# Minibinder design against a reverse transcriptase zinc-binding domain-containing protein

The target was the reverse transcriptase zinc-binding domain-containing protein from Eleusine coracana subsp. coracana.

Target sequence: MIEHLLIRCVFSRDIWHHVLQWIGLAELQPRGDEASFNTWWRRASQRARKDTRKGLNSIIILTSWFLWKYRNRVVFDAHTPRPQILISEIRDEAKCWALAGAKRLGRILSQ

Starting binder: MDKELKKELLKKLEKSDDPGEQVILILRIMEIAVSSNSEESDEEDEIFKNYMIDLANGDKIDLSPLE

Predicted starting complex, target first:
């Protein structure tokens, strides 16, 4: 259930692609055969440069939160999924977290 | 019933050192909270959002709001 939401769903793959592309790390996005969120996350973190790794982890956490919230809006509120709106909200929220003192996130956003 | 599952998940979350496991556990706990409460409160949403922010900062999650 959660695994399908986070990693296996076509909508989620599109979100991961655009979010990671936004921060210059598109090569770390989940591959088409990736079935495990934890396995993908560990592999992406290990492939990332050490100085990028903490910011990547923060973006993954934030994106996971938004994916869950938007699935609930689609399921409970009958909203049509709109990837570009979600991507925009993720970008805006990431900036808010950075301003509130999430320094790891602020560092990767300024790259 | 959901109370016992939530307690079990909170114990696992407290002991977890793996960020991927932590995210999944937080989302499972949130799923229980949303299912049990027909009036989803902005207060609960803010609690879970703060857990994610704490995780993102590498800070220890304070579970006392849910206990």
């Amino acid at each position: 259930m959660i695994e399908h939401l986070l990693i296996r769903c076509v909508f989620s793959r599109d979100i991961w692609h655009h979010v990671l592309q936004w921060i210059g790390l598109a090569e770390l996005q989940p591959r088409g055969d990736e079935a495990s969120f934890n396995t993908w996350w560990r592999r992406a973190s290990q492939r990332a440069r050490k100085d990028t790794r903490k910011g990547l982890n923060s973006i993954i956490i934030l994106t996971s939160w938004f994916l869950w919230k938007y699935r609930n809006r689609v399921v409970f509120d009958a909203h049509t999924p709109r990837p570009q709106i979600l991507i925009s909200e993720i970008r805006d929220e990431a900036k808010c977290w950075a301003l509130a003192g999430a320094k790891r996130l602020g560092r990767i956003l300024s790259q | 019933m959901d109370k016992e599952l939530k307690k079990e998940l909170l114990k696992k979350l407290e002991k977890s050192d793996d960020p991927g496991e932590q995210v999944i556990l937080i989302l499972r706990i949130m799923e229980i909270a949303v299912s049990s409460n027909s009036e989803e409160s902005d207060e609960e949403d803010e609690i879970f959002k703060n857990y994610m922010i704490d995780l993102a900062n590498g800070d220890k999650i304070d579970l006392s709001p849910l206990e």

Every structure and binding effect described here was computed rather than measured.

## Nonpolar contacts around target W65 and W68

In our computational screen, L27A was predicted to weaken binding greatly relative to the starting design, the initial baseline. L27, on binder helix 2, had rested against target I2, L6 and W68. With alanine the binder could not be placed reliably, probably because a methyl group could not fill this hydrophobic patch.

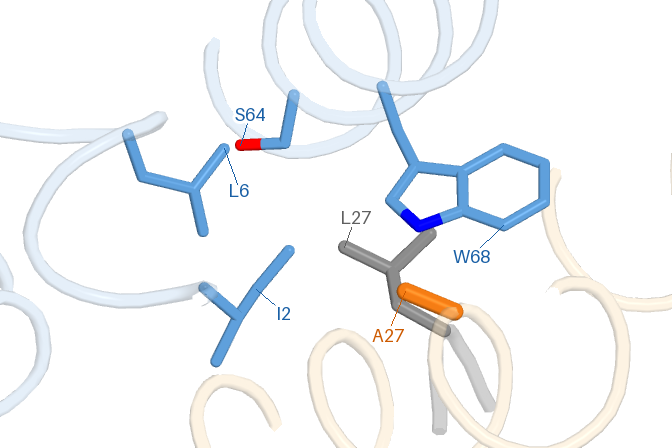
L27A beside target I2, L6 and W68, with the old side chain gray, the new one orange and target residues blue. Dashes in these pictures mark polar contacts in a single prediction; the description keeps to bonds found in a majority of the models.

Under F48E, the modelled interface became weaker. F48, on binder helix 3, had lain against target W65, and the candidate had no dependable pose. A carboxylate was likely a poor substitute for an aromatic ring beside tryptophan.

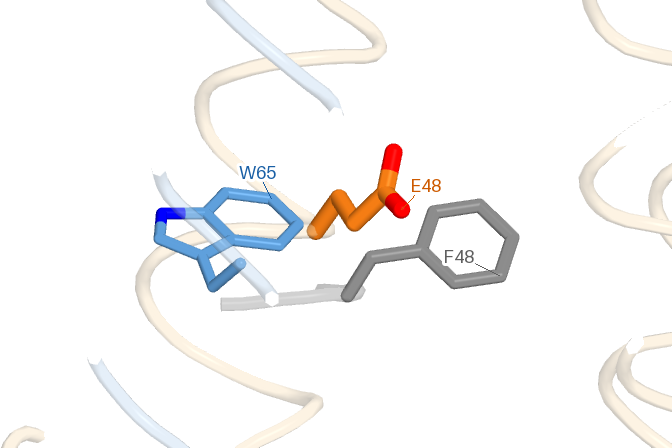
F48E laid onto the baseline's pose, beside target W65.

With D18W/M52I included, the binder was predicted to underperform the baseline. Its loop residue 18 went from grazing target N38 and R42 to packing against them, while I52 on helix 3 kept target I61 and W65 and added W97. However, binder V23 traded target F37 for I61, and binder D45 lost its salt bridge to target K69. Neither mutation could be blamed individually.

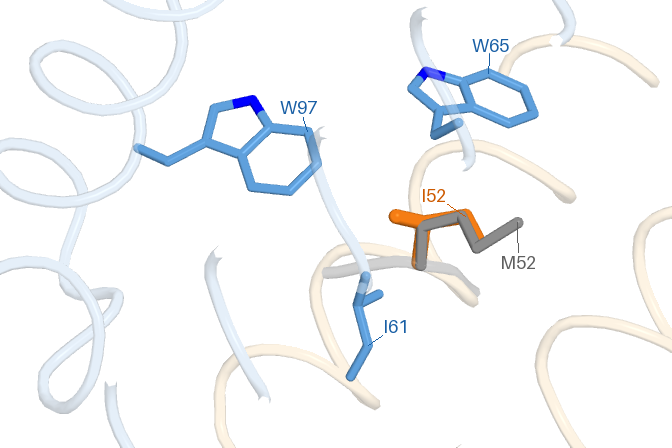
M52I with target I61, W65 and W97.

## The flanks near target W41, I61 and W97

The screen predicted weaker binding for E21Q/I53T/L55N. Binder E21, on helix 2, had only brushed target N38, whereas I53 and L55, on helix 3, had covered target W97 and I61 respectively. No reliable pose emerged. Making those nonpolar contacts more polar was a plausible cause, though the mutations were not separated.

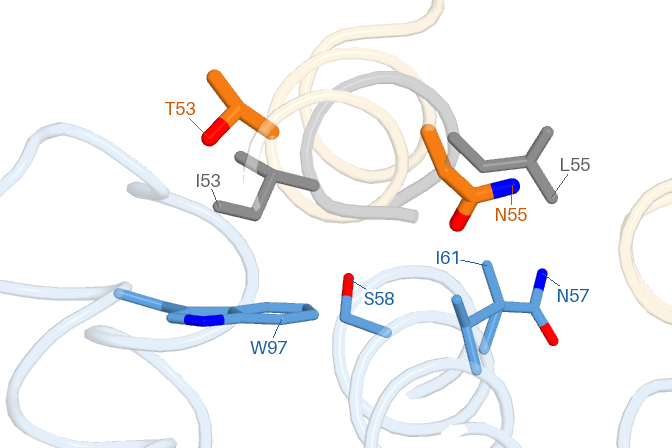
L55N and I53T laid onto the baseline's pose, near target I61 and W97.

Under G20N/D45M, the predicted interface became neither stronger nor weaker. On binder helix 2, N20 leaned on target W41, which glycine had scarcely reached. M45 exchanged the salt bridge to target K69 for packing on W68. Binder V23 shifted from target F37 to I61, and I24 reached target N38, but binder P19 and F48 lost their tryptophan contacts. Gains and losses may have cancelled, and the baseline stayed.

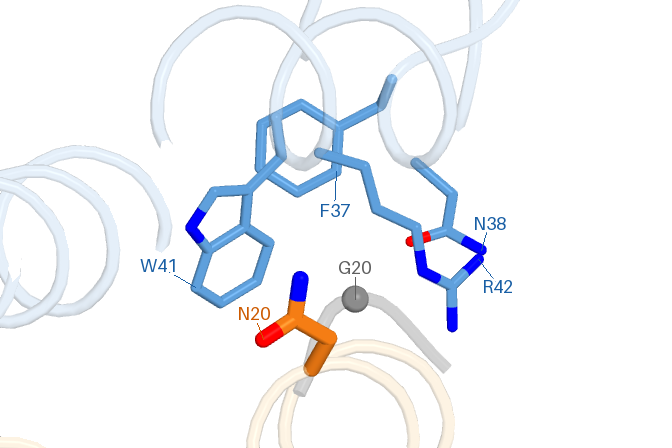
G20N near target F37, N38 and W41.

As long as it carried A56L, the binder was expected to fall short of the baseline. A56, late in binder helix 3, had nestled against target S58, I61 and W97, with a backbone hydrogen bond to S58. The candidate's placement was uncertain, suggesting too little room for leucine.

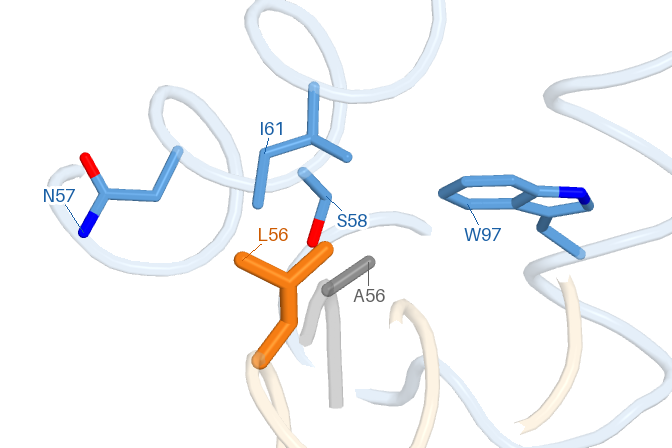
A56L among target S58, I61 and W97.

In the screen, L55W/N57V/G58W was predicted to weaken binding. Binder L55 had contacted target I61, binder N57 had met target A102, and the binder's loop residue G58 had skimmed target R104. Added bulk or lost glycine flexibility may have hurt, but there was no trustworthy pose to show how.

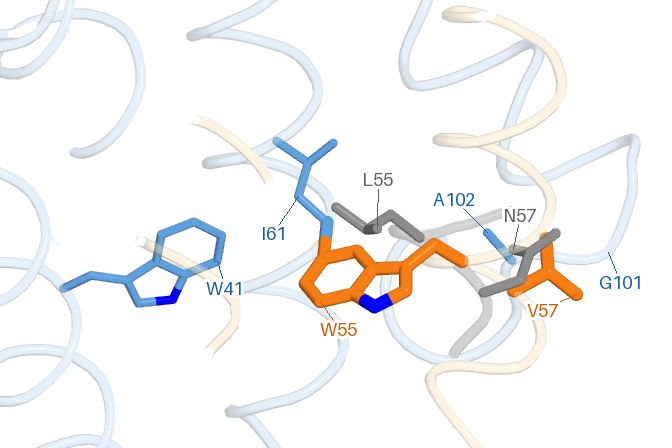
N57V and L55W near target W41, I61 and A102.

## Contacts at target I2, W97 and R71

Under R28E, the computed interface was about as strong as before. This helix 2 position went from glancing contact to packing against target I2, while binder F48 lost target W65. Charge seemed to matter little here, and the mutation was not kept.

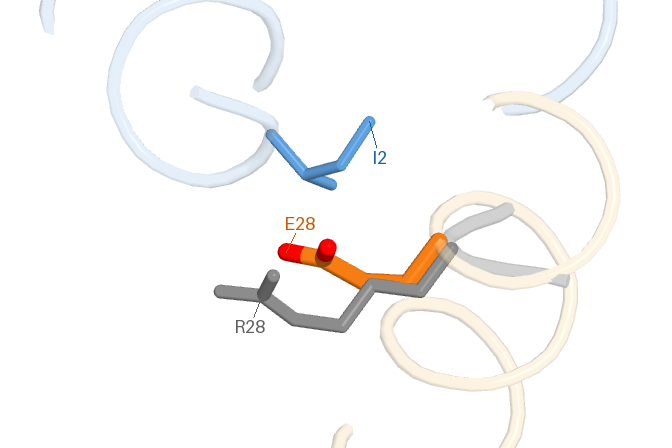
R28E beside target I2.

With I53V included, the binder was predicted to track the baseline closely. Valine met target W97 as isoleucine had, so the smaller branched side chain apparently sufficed. The baseline retained I53.

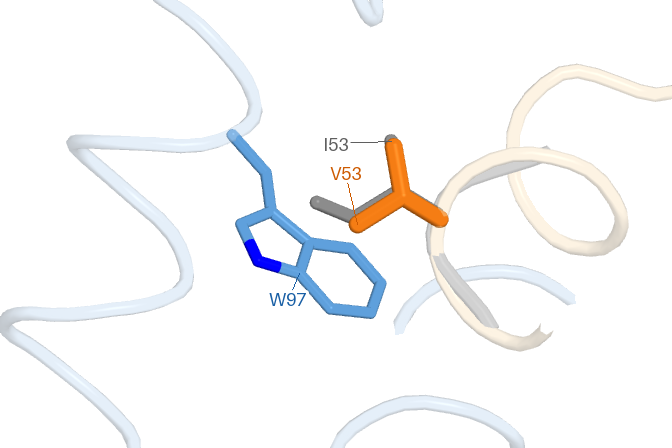
I53V beside target W97.

The screen predicted that E31D would strengthen binding, and this candidate became the baseline. On binder helix 2, aspartate preserved the salt bridge to target R71 and added a hydrogen bond to target W68. The shorter side chain probably positioned its carboxylate to serve both partners. Nearby, target W65 gained contact with binder L27 and lost it with M30.

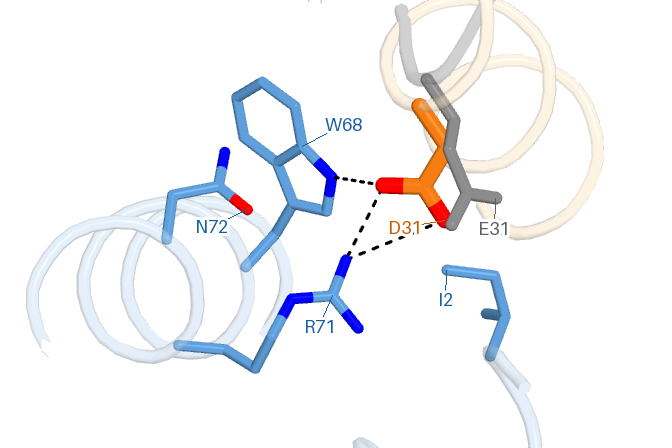
E31D with target W68, R71 and N72.

## Along the faces of binder helices 2 and 3

Under G20A/E39K, the modelled interface became stronger, and both mutations were carried forward. Binder A20 settled against target F37, N38 and W41, all of which glycine had hardly touched. Position 39, on helix 3, made no lasting target contact before or after. Alanine may have filled a small gap and steadied the helix, but its effect was not isolated from that of E39K.

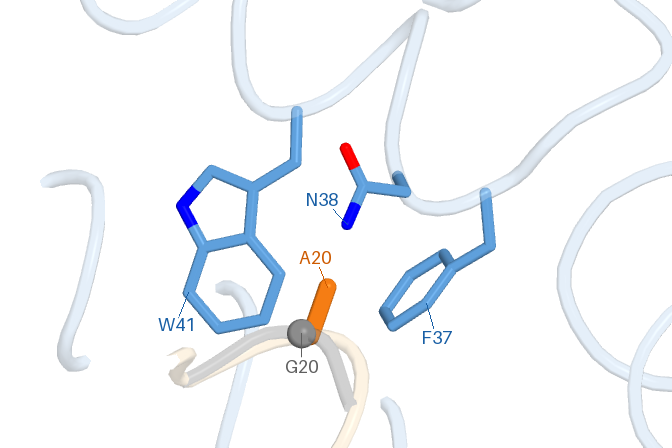
G20A with target F37, N38 and W41.

With I53V/L55M present, the binder was expected to underperform the baseline. V53 still met target W97 and M55 still met target I61, so the contacts did not explain the decline. Since I53V alone had been neutral on an earlier baseline, the more flexible methionine was the likelier cause.

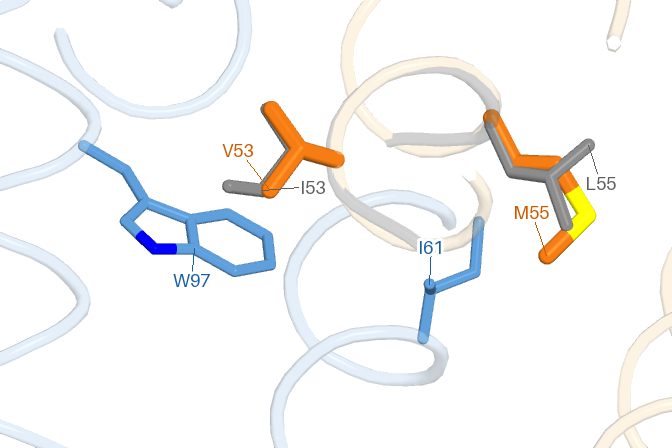
I53V and L55M beside target W97 and I61.

Screened on the updated baseline, L27A was again predicted to weaken binding greatly. Alanine retained target I2 and W68 but no longer reached L6 or W65. Binder R28 also lost target I2, and a new backbone hydrogen bond from binder N57 to target R104 evidently did not compensate. Leucine's reach across the patch appeared central.

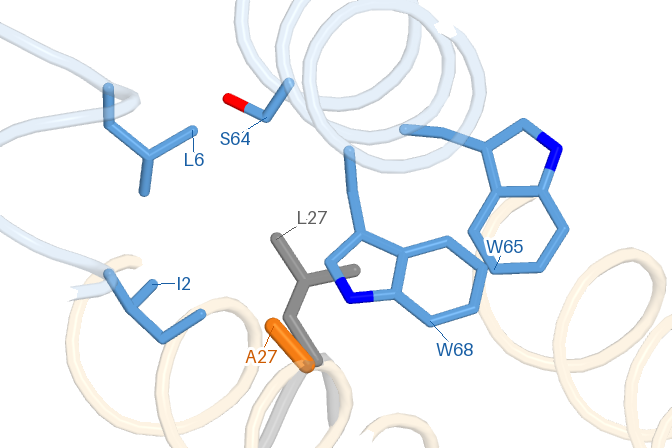
L27A among target I2, L6, W65 and W68.

Under P19M/R28Q, the predicted interface became weaker. M19, at the start of binder helix 2, kept target W41 and added target N57, while Q28 stayed on target I2. Elsewhere, binder L27 and D45 lost their packing against target W65, and binder N57 left target A102. Those losses may have outweighed the local gain.

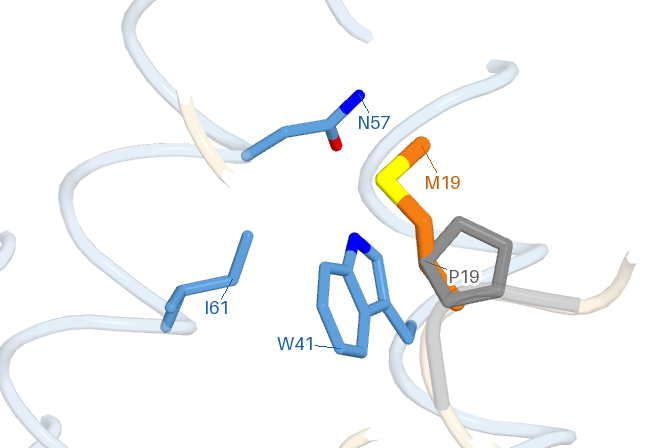
P19M near target W41, N57 and I61.

As long as it carried I53L/A56W, the binder was predicted to fall far below the baseline. L53 remained on target W97. W56 still hydrogen-bonded to target S58, but left W97 for A102 and R104. Binder L27 and M52 both lost target W65, and binder N57 lost target A102. Together with A56L, this suggested that bulk at position 56 disturbed the wider fit, although I53L was not tested alone.

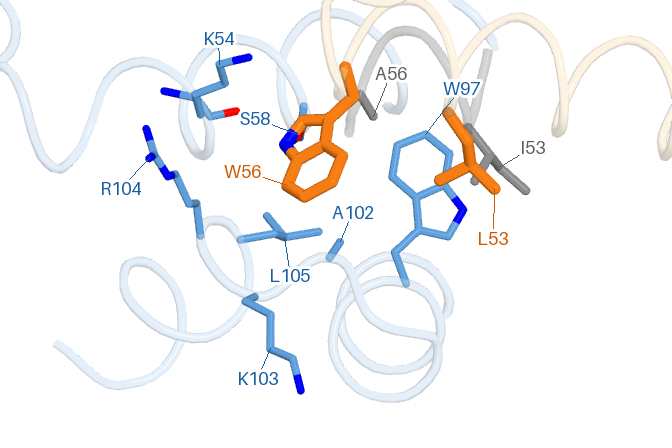
A56W and I53L near target S58, W97, A102 and R104.

In our screen, P19M/D45E/L55V was predicted to strengthen binding, and all three mutations were kept. M19 again added target N57 to its W41 contact. E45 preserved the packing on target W65 and the salt bridge to K69, and V55 stayed against target I61. Binder A56 lost target W97 and its hydrogen bond to S58, and binder N57 lost target A102. Unlike in P19M/R28Q, packing around target W65 survived, which may have helped, but the contacts did not single out a cause.

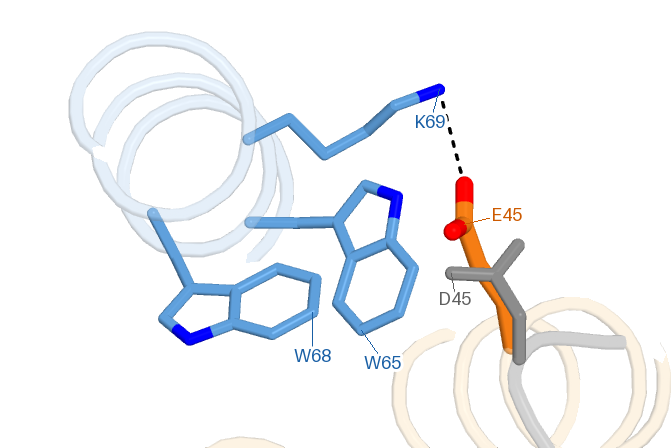
D45E with target W65, W68 and K69.

## The whole interface

The best design carried P19M/G20A/E31D/E39K/D45E/L55V. It was predicted to bind far better than the start, with a confidently modelled interface.

Final binder: MDKELKKELLKKLEKSDDMAEQVILILRIMDIAVSSNSKESDEEEEIFKNYMIDVANGDKIDLSPLE

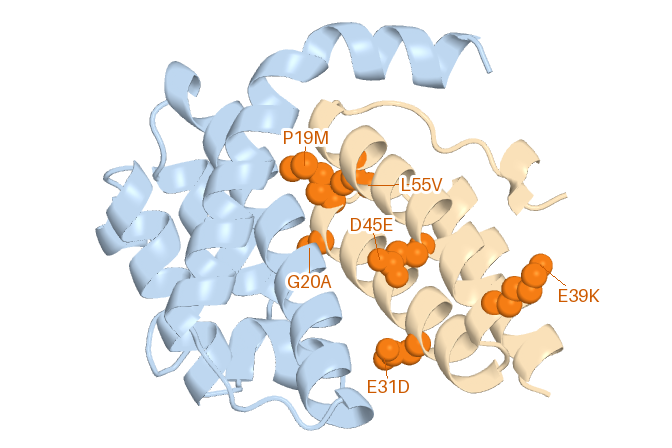
The final complex, with the target pale blue, the binder pale orange and side chains that differ from the start as orange spheres.

The predictions favored a nonpolar face on two binder helices, covering the target's tryptophans. On helix 2, L27 spanned target I2, L6, W65 and W68, flanked by binder V23, I24, M30 and V34. On helix 3, F48 and M52 lay against target W65, and either isoleucine or valine at 53 served target W97. Among charged positions, aspartate was preferred to glutamate at binder 31, beside target W68 and R71, while binder E45 and K49 paired with target K69 and E93. Methionine at 19, alanine at 20, glutamate at 45 and valine at 55 were supported only in combination with other mutations.

The predictions disfavored trimming binder L27 to alanine, replacing F48 with an acid and enlarging A56. Candidates with asparagine, methionine or tryptophan at 55 also fared worse, though each carried other mutations. Overall, they favored modest side-chain adjustments that kept target W65 and W68 well covered.